Q: The target is the molybdopterin synthase catalytic subunit, and the binder is a nanobody.

Target sequence: MIDNWLREIKENPQSKSAGMILIHNGIVRETSKDGKPVKGMKLSYDAKKLNEIIHDIKTKQGIVDVRVWINEGELKVGDDIMIVLVAGRLRTDVFPALQELVGKIKNEVVNEEEIF

Starting nanobody, numbered sequentially: QVQLVESGGGLVQAGGSLRLSCTASGRTSSLFDMAWFRQAPGKEREFLATVYWDDGETYYMDSVKGRFTISRDKGKNTVYLQMDSLKPEDTAVYYCTAGTRESYSASYWGQGTQVTVSS

This is the structural model for those sequences.
Amino acid sequence: MIDNWLREIKENPQSKSAGMILIHNGIVRETSKDGKPVKGMKLSYDAKKLNEIIHDIKTKQGIVDVRVWINEGELKVGDDIMIVLVAGRLRTDVFPALQELVGKIKNEVVNEEEIF
Amino acid sequence: QVQLVESGGGLVQAGGSLRLSCTASGRTSSLFDMAWFRQAPGKEREFLATVYWDDGETYYMDSVKGRFTISRDKGKNTVYLQMDSLKPEDTAVYYCTAGTRESYSASYWGQGTQVTVSS
Repeated sequence: MIDNWLREIKENPQSKSAGMILIHNGIVRETSKDGKPVKGMKLSYDAKKLNEIIHDIKTKQGIVDVRVWINEGELKVGDDIMIVLVAGRLRTDVFPALQELVGKIKNEVVNEEEIF
Repeated sequence: QVQLVESGGGLVQAGGSLRLSCTASGRTSSLFDMAWFRQAPGKEREFLATVYWDDGETYYMDSVKGRFTISRDKGKNTVYLQMDSLKPEDTAVYYCTAGTRESYSASYWGQGTQVTVSS
């Protein structure tokens, strides 16, 4: 998946202005944010809301491409939760865009139900 | 893997109408949405509208709501943008985009079609 995305972006003539690619890979931890043991996670998401957020991120200055995959279903510790890619002109464009995108995905798009 | 070809751009007088078309080819079985963006000279790209491929639900930005209508023909893998009551401010290159269930919104872009609205 990631290798294919990198290849597609680098081969796309419209992506020649990209100076960096940044990737976030969320993984199911063995503990929750408050330290409780986690056995797994049920993950679902709102695809239309995700699509709207991606449109918004793609209009920001210096952003060239955005790719998102969300691992919907029942997950175990060590499984991927999501892969989020932002390609853009400069680090100063890409870092804030990825931070905003991941934050919005976590707050507005996914429903994560940890299994203890 | 999805190729997009826009058509229907051109010169039109203010108050007039124009219909843009965009046909998707290649791996179209996973189309999630098709959308329109535009970019005027010296300005950033502007998202305008999207149509979701399976159910035909539409979403518009306020700047074009009521004047522009997005629609699709699934059998032809084609999205349309009907533009009415055109203003000189609508002068731009108009881009068709497509999202898939694998990579979502605006993962594929056409080369654009010029729309020029004269006063």

A: All structures and binding outcomes here are predictions from modelled interfaces, not measurements.

Q: In CDR1, the nanobody's F32 rests against the target's A47, K48 and N51. What does F32N do?

A: It is predicted to diminish binding, and the model finds no reliable pose. Asparagine probably cannot cover this helical patch as a hydrophobic ring does.

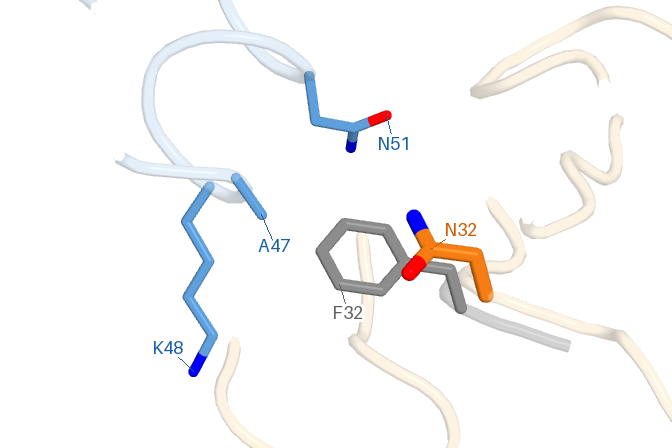
F32N beside target A47, K48 and N51, with the old side chain gray, the new one orange and target residues blue. These views use one predicted model apiece and draw its polar contacts as dashes; the text counts only contacts that most of the models share.

Q: What about D33L+E102M? Binder D33 hydrogen-bonds to target N51 and H55, while E102 in CDR3 grazes target V68.

A: This mutant underperforms in silico, with an uncertain placement. Leucine cannot make aspartate's hydrogen bonds, a plausible cause, though the two mutations are not separated.

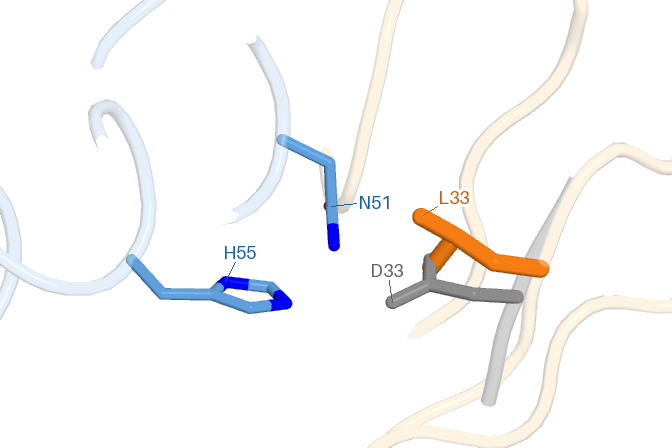
D33L with target N51 and H55.

Q: S107 in CDR3 just brushes target K58. How does S107D fare?

A: It is predicted to bind far better and becomes the working design. D107 has no consistent partner, and binder S105 loses a backbone hydrogen bond to target N51, so the contacts do not explain the gain. Attraction to the nearby positive K58 and R67 of the target may contribute.

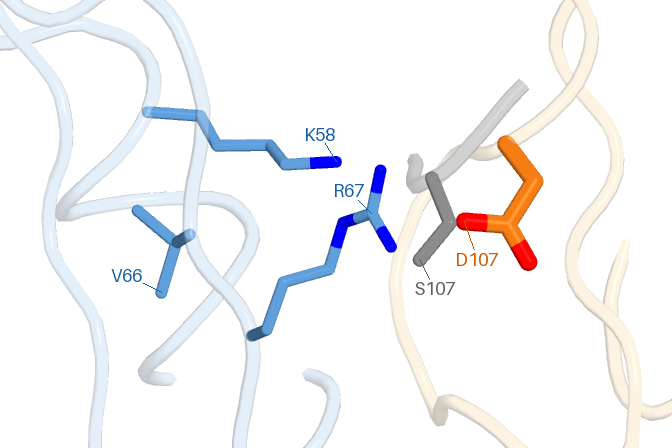
S107D near target K58, V66 and R67.

Q: And Y52D+Y104S? In CDR2, Y52 lies against target K48, N51 and E52, hydrogen-bonding to all three. In CDR3, Y104 touches target A47 and Y45 and hydrogen-bonds to the latter.

A: Predicted binding falls sharply, and no dependable pose emerges. Removing two rings probably strips away much contact surface, but neither mutation can be blamed alone.

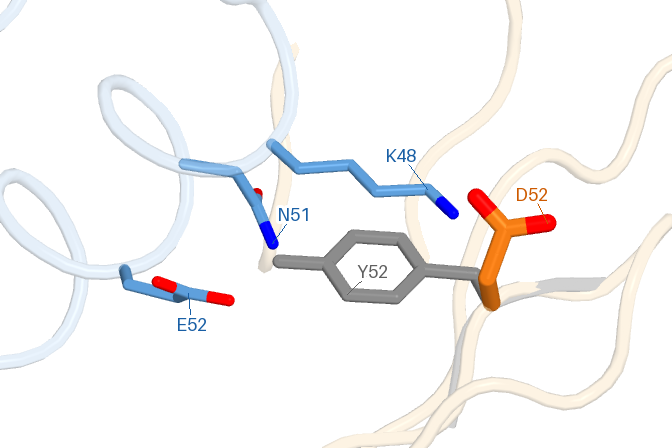
Y52D, overlaid on the earlier design's pose, with target K48, N51 and E52.

Q: What if Y52G alone changes that contact with target K48, N51 and E52?

A: The mutant is predicted to bind far worse and cannot be placed with confidence. Glycine offers neither ring nor hydroxyl, which suggests the tyrosine is an anchor in its own right.

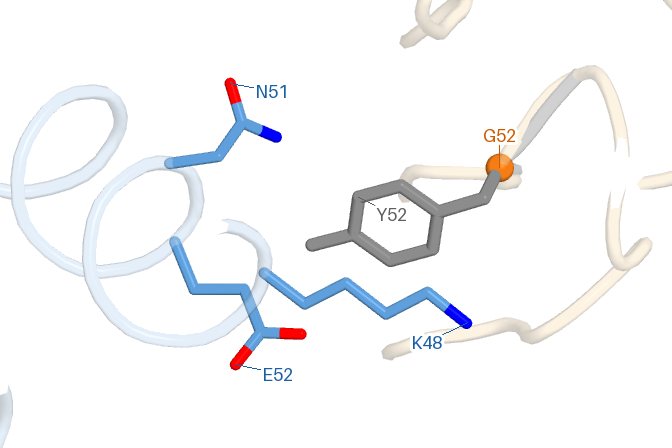
Y52G, overlaid on the earlier design's pose, with target K48, N51 and E52.

Q: How does F32H do, replacing the ring that meets target A47, K48 and N51?

A: It underperforms by a wide margin in silico, without a trustworthy pose. Histidine is aromatic but smaller and more polar. Together with asparagine, it suggests this patch favors a hydrophobic face.

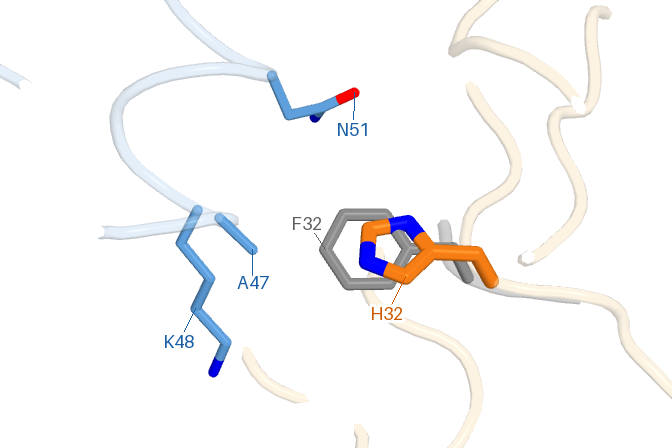
F32H beside target A47, K48 and N51.

Q: Y52N+S103T changes the tyrosine on target K48, N51 and E52, plus a CDR3 serine with no regular partner. What happens?

A: The pair is predicted to diminish binding greatly, leaving the pose unresolved. Asparagine can hydrogen-bond but likely lacks tyrosine's reach and breadth. The threonine's share is unknown.

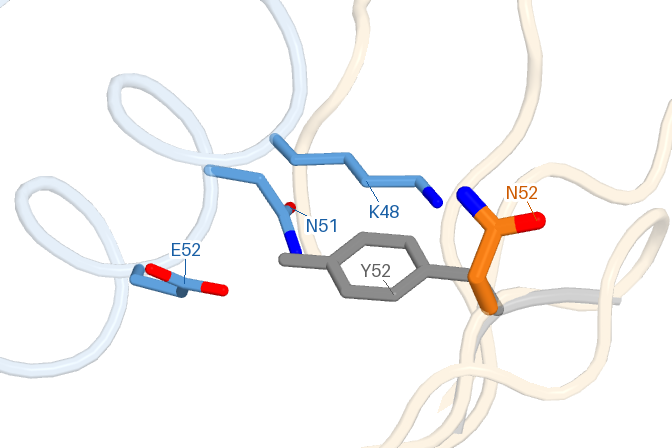
Y52N, overlaid on the earlier design's pose, with target K48, N51 and E52.

Q: And Y52R+Y59I? These CDR2 tyrosines both touch target E52, with Y52 also reaching K48 and N51.

A: Binding is predicted to be far worse, and no convincing complex forms. Arginine could in principle pair with target E52, but a flexible, charged chain seems a poor substitute for the ring. Y59I may add to the loss.

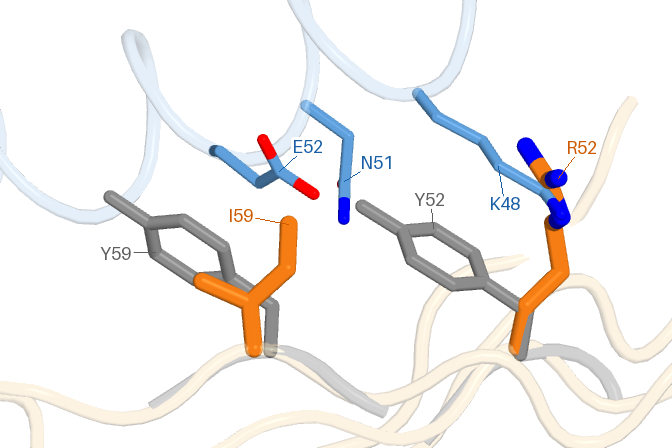
Y52R+Y59I, overlaid on the earlier design's pose, with target K48, N51 and E52.

Q: What does D33R make of the hydrogen bonds to target N51 and H55?

A: It underperforms heavily in silico, with no settled pose. Arginine is long and reverses the charge, whereas this spot appears to suit a short hydrogen-bond acceptor.

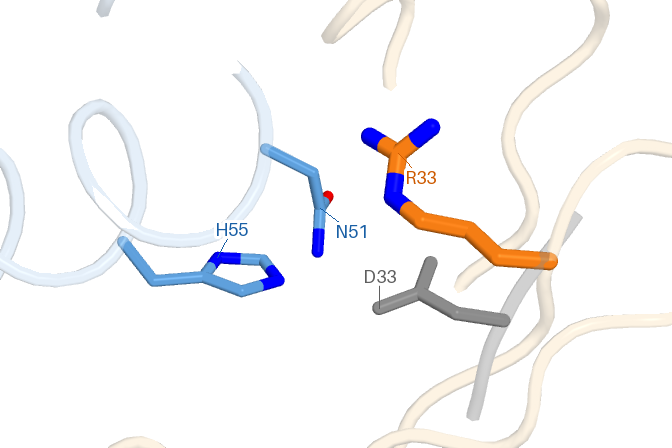
D33R with target N51 and H55.

Q: What about E57D+Y104I? Binder E57 in CDR2 lies along target K48 and forms a salt bridge with it, while Y104 meets target Y45 and A47.

A: The pair is predicted to boost binding, and both mutations enter the working design. D57 keeps the salt bridge, and I104 now touches target N51. Binder A35 gains contact with target H55, and S105 hydrogen-bonds to the backbone of target V68. Smaller side chains may let the nanobody settle closer, though the credit cannot be divided.

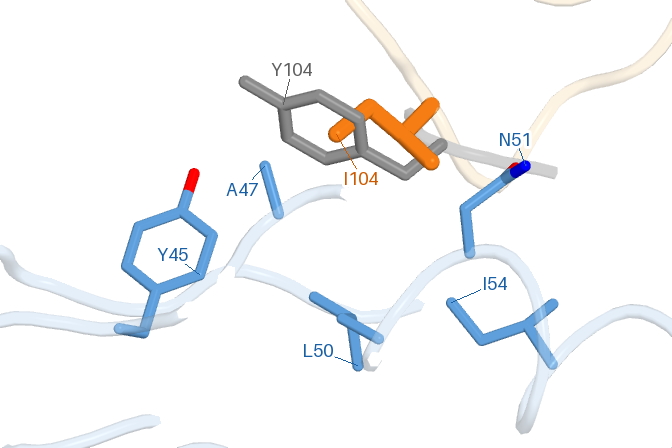
Y104I among target Y45, A47, L50, N51 and I54.

Q: A106 in CDR3 only skims target R67. Does A106L change anything?

A: Predicted binding is essentially unchanged, so alanine stays. Leucine makes the same glancing contact, suggesting there is no pocket for it to fill.

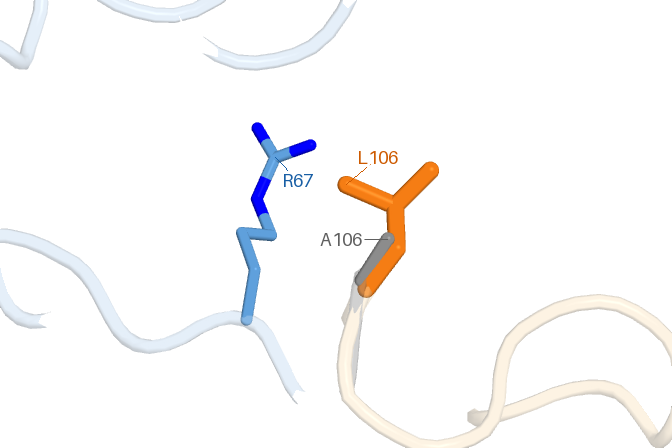
A106L beside target R67.

Q: In CDR2, D55 forms a salt bridge with target K48, and Y59 leans on target E52. How does D55N+Y59R fare?

A: It is predicted to bind worse. R59 still touches E52 and gains a salt bridge to target D56, but neutral N55 lets go of K48. Binder D33 and A35 lose their links to target H55, and Y52 its hydrogen bond to the K48 backbone. The new ion pair apparently cannot repay these losses.

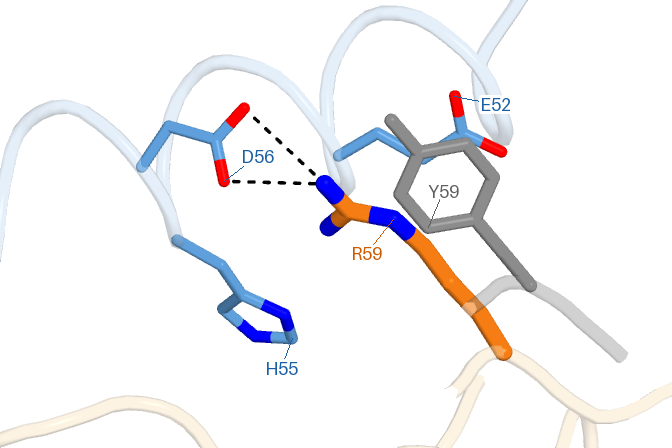
Y59R with target E52, H55 and D56.

Q: And S103V+S105G in CDR3? S103 has no lasting contact. S105 touches target I54 and R67, and hydrogen-bonds to K58 through its own backbone and to the backbone of V68.

A: This mutant outperforms in silico and becomes the working design. V103 reaches target W5, and G105 keeps the K58 bond. Binder I104 gains contact with target A47 and I54, plus a backbone-to-backbone hydrogen bond with V68. Binder A35 and F37 slip away from target H55 and T59, respectively. Glycine may let the loop sit closer while valine adds hydrophobic contact, but this pair cannot separate the two.

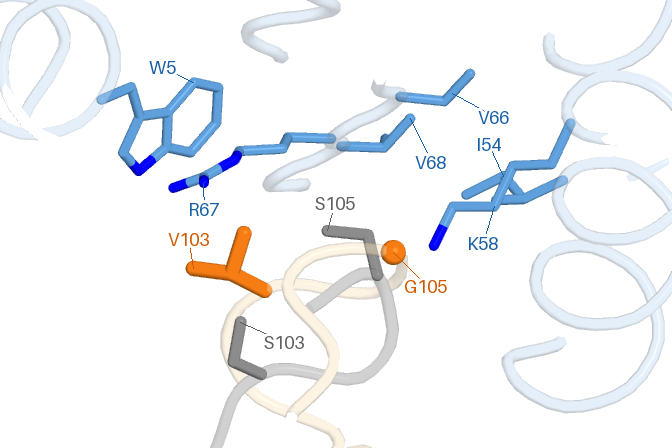
S105G+S103V among target W5, I54, K58, V66, R67 and V68.

Q: What does Y59F+R101Y do? Y59 touches target E52, while R101 in CDR3 rests on target A47 and forms a salt bridge with E72.

A: It is predicted to diminish binding. F59 keeps its contact, and binder A35 and F37 regain theirs, but Y101 finds no stable partner. The lost salt bridge is the likelier cause, though the missing hydroxyl at 59 may also matter.

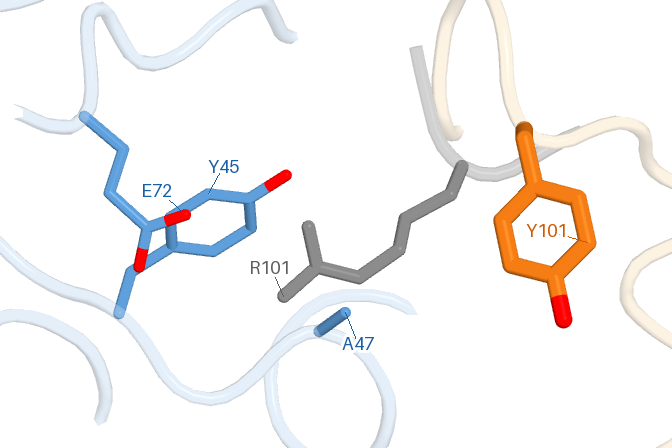
R101Y with target Y45, A47 and E72.

Q: Binder I104 nestles among target A47, L50, N51 and I54, its backbone bonded to that of V68. What about I104V?

A: The two perform about equally in silico, and isoleucine stays. Valine gives up only the A47 contact, so either branched hydrophobic side chain seems to fit.

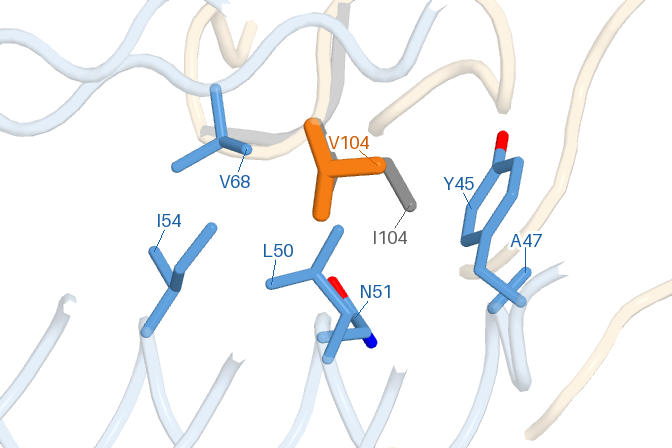
I104V among target Y45, A47, L50, N51, I54 and V68.

Q: Binder G105 hydrogen-bonds through its backbone to target K58. What happens with G105S?

A: Restoring serine is predicted to make binding far worse. It keeps the K58 bond, touches target I54 and R67, and hydrogen-bonds to the V66 and V68 backbones. However, binder I104 loses its I54 contact and V68 bond, and A106 leaves target R67. Serine served in earlier designs, but with V103 present it seems to displace its neighbors from a better fit.

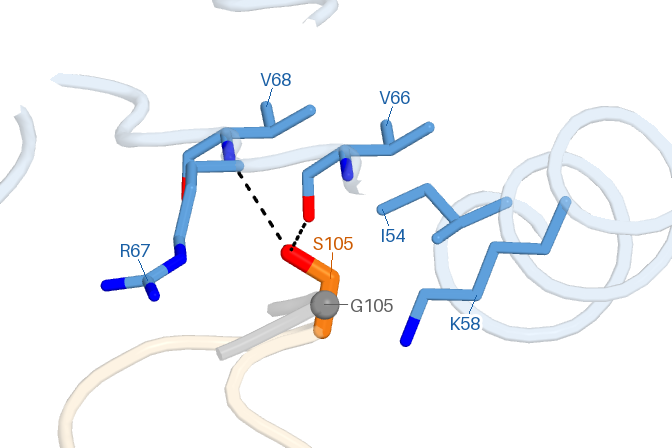
G105S among target I54, K58, V66, R67 and V68.

Q: Which design is best overall?

A: The one carrying E57D+S103V+Y104I+S105G+S107D, which is predicted to bind far better than the start and has a confidently modelled interface.

Final sequence: QVQLVESGGGLVQAGGSLRLSCTASGRTSSLFDMAWFRQAPGKEREFLATVYWDDGDTYYMDSVKGRFTISRDKGKNTVYLQMDSLKPEDTAVYYCTAGTREVIGADYWGQGTQVTVSS

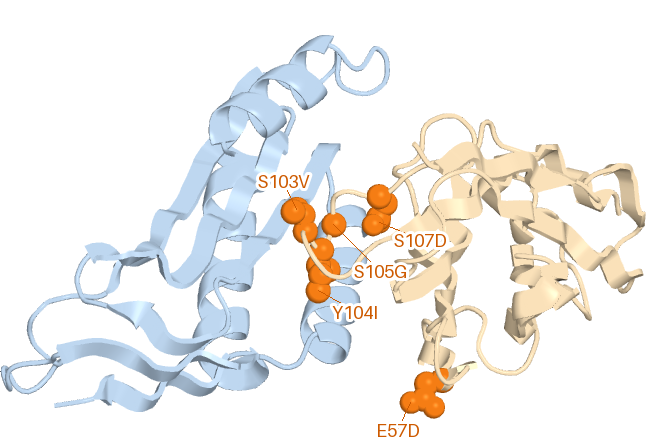
The final complex, with the target pale blue, the binder pale orange and the mutated side chains as orange spheres.

Q: What does this target want from a binder?

A: The predictions favor covering the target helix from A47 to K58 with a hydrophobic ring at binder position 32, a short acceptor at 33 for N51 and H55, and tyrosine at 52. Framework F37 and F47 also rest against target H55.

They favor complementary charges too: binder D55 and D57 for target K48, R101 for E72, and D107, which forms a salt bridge with K58 in the final model. In CDR3, they prefer isoleucine or valine at 104 and, alongside V103 on target W5, glycine at 105, with the loop's backbone bonding to target V68.

The changes to avoid are polar residues at 32, bulky ones at 33, replacing Y52, and giving up established salt bridges. Extra bulk at 106 brings no predicted gain, and new contacts can cost more than they add when they disturb their neighbors.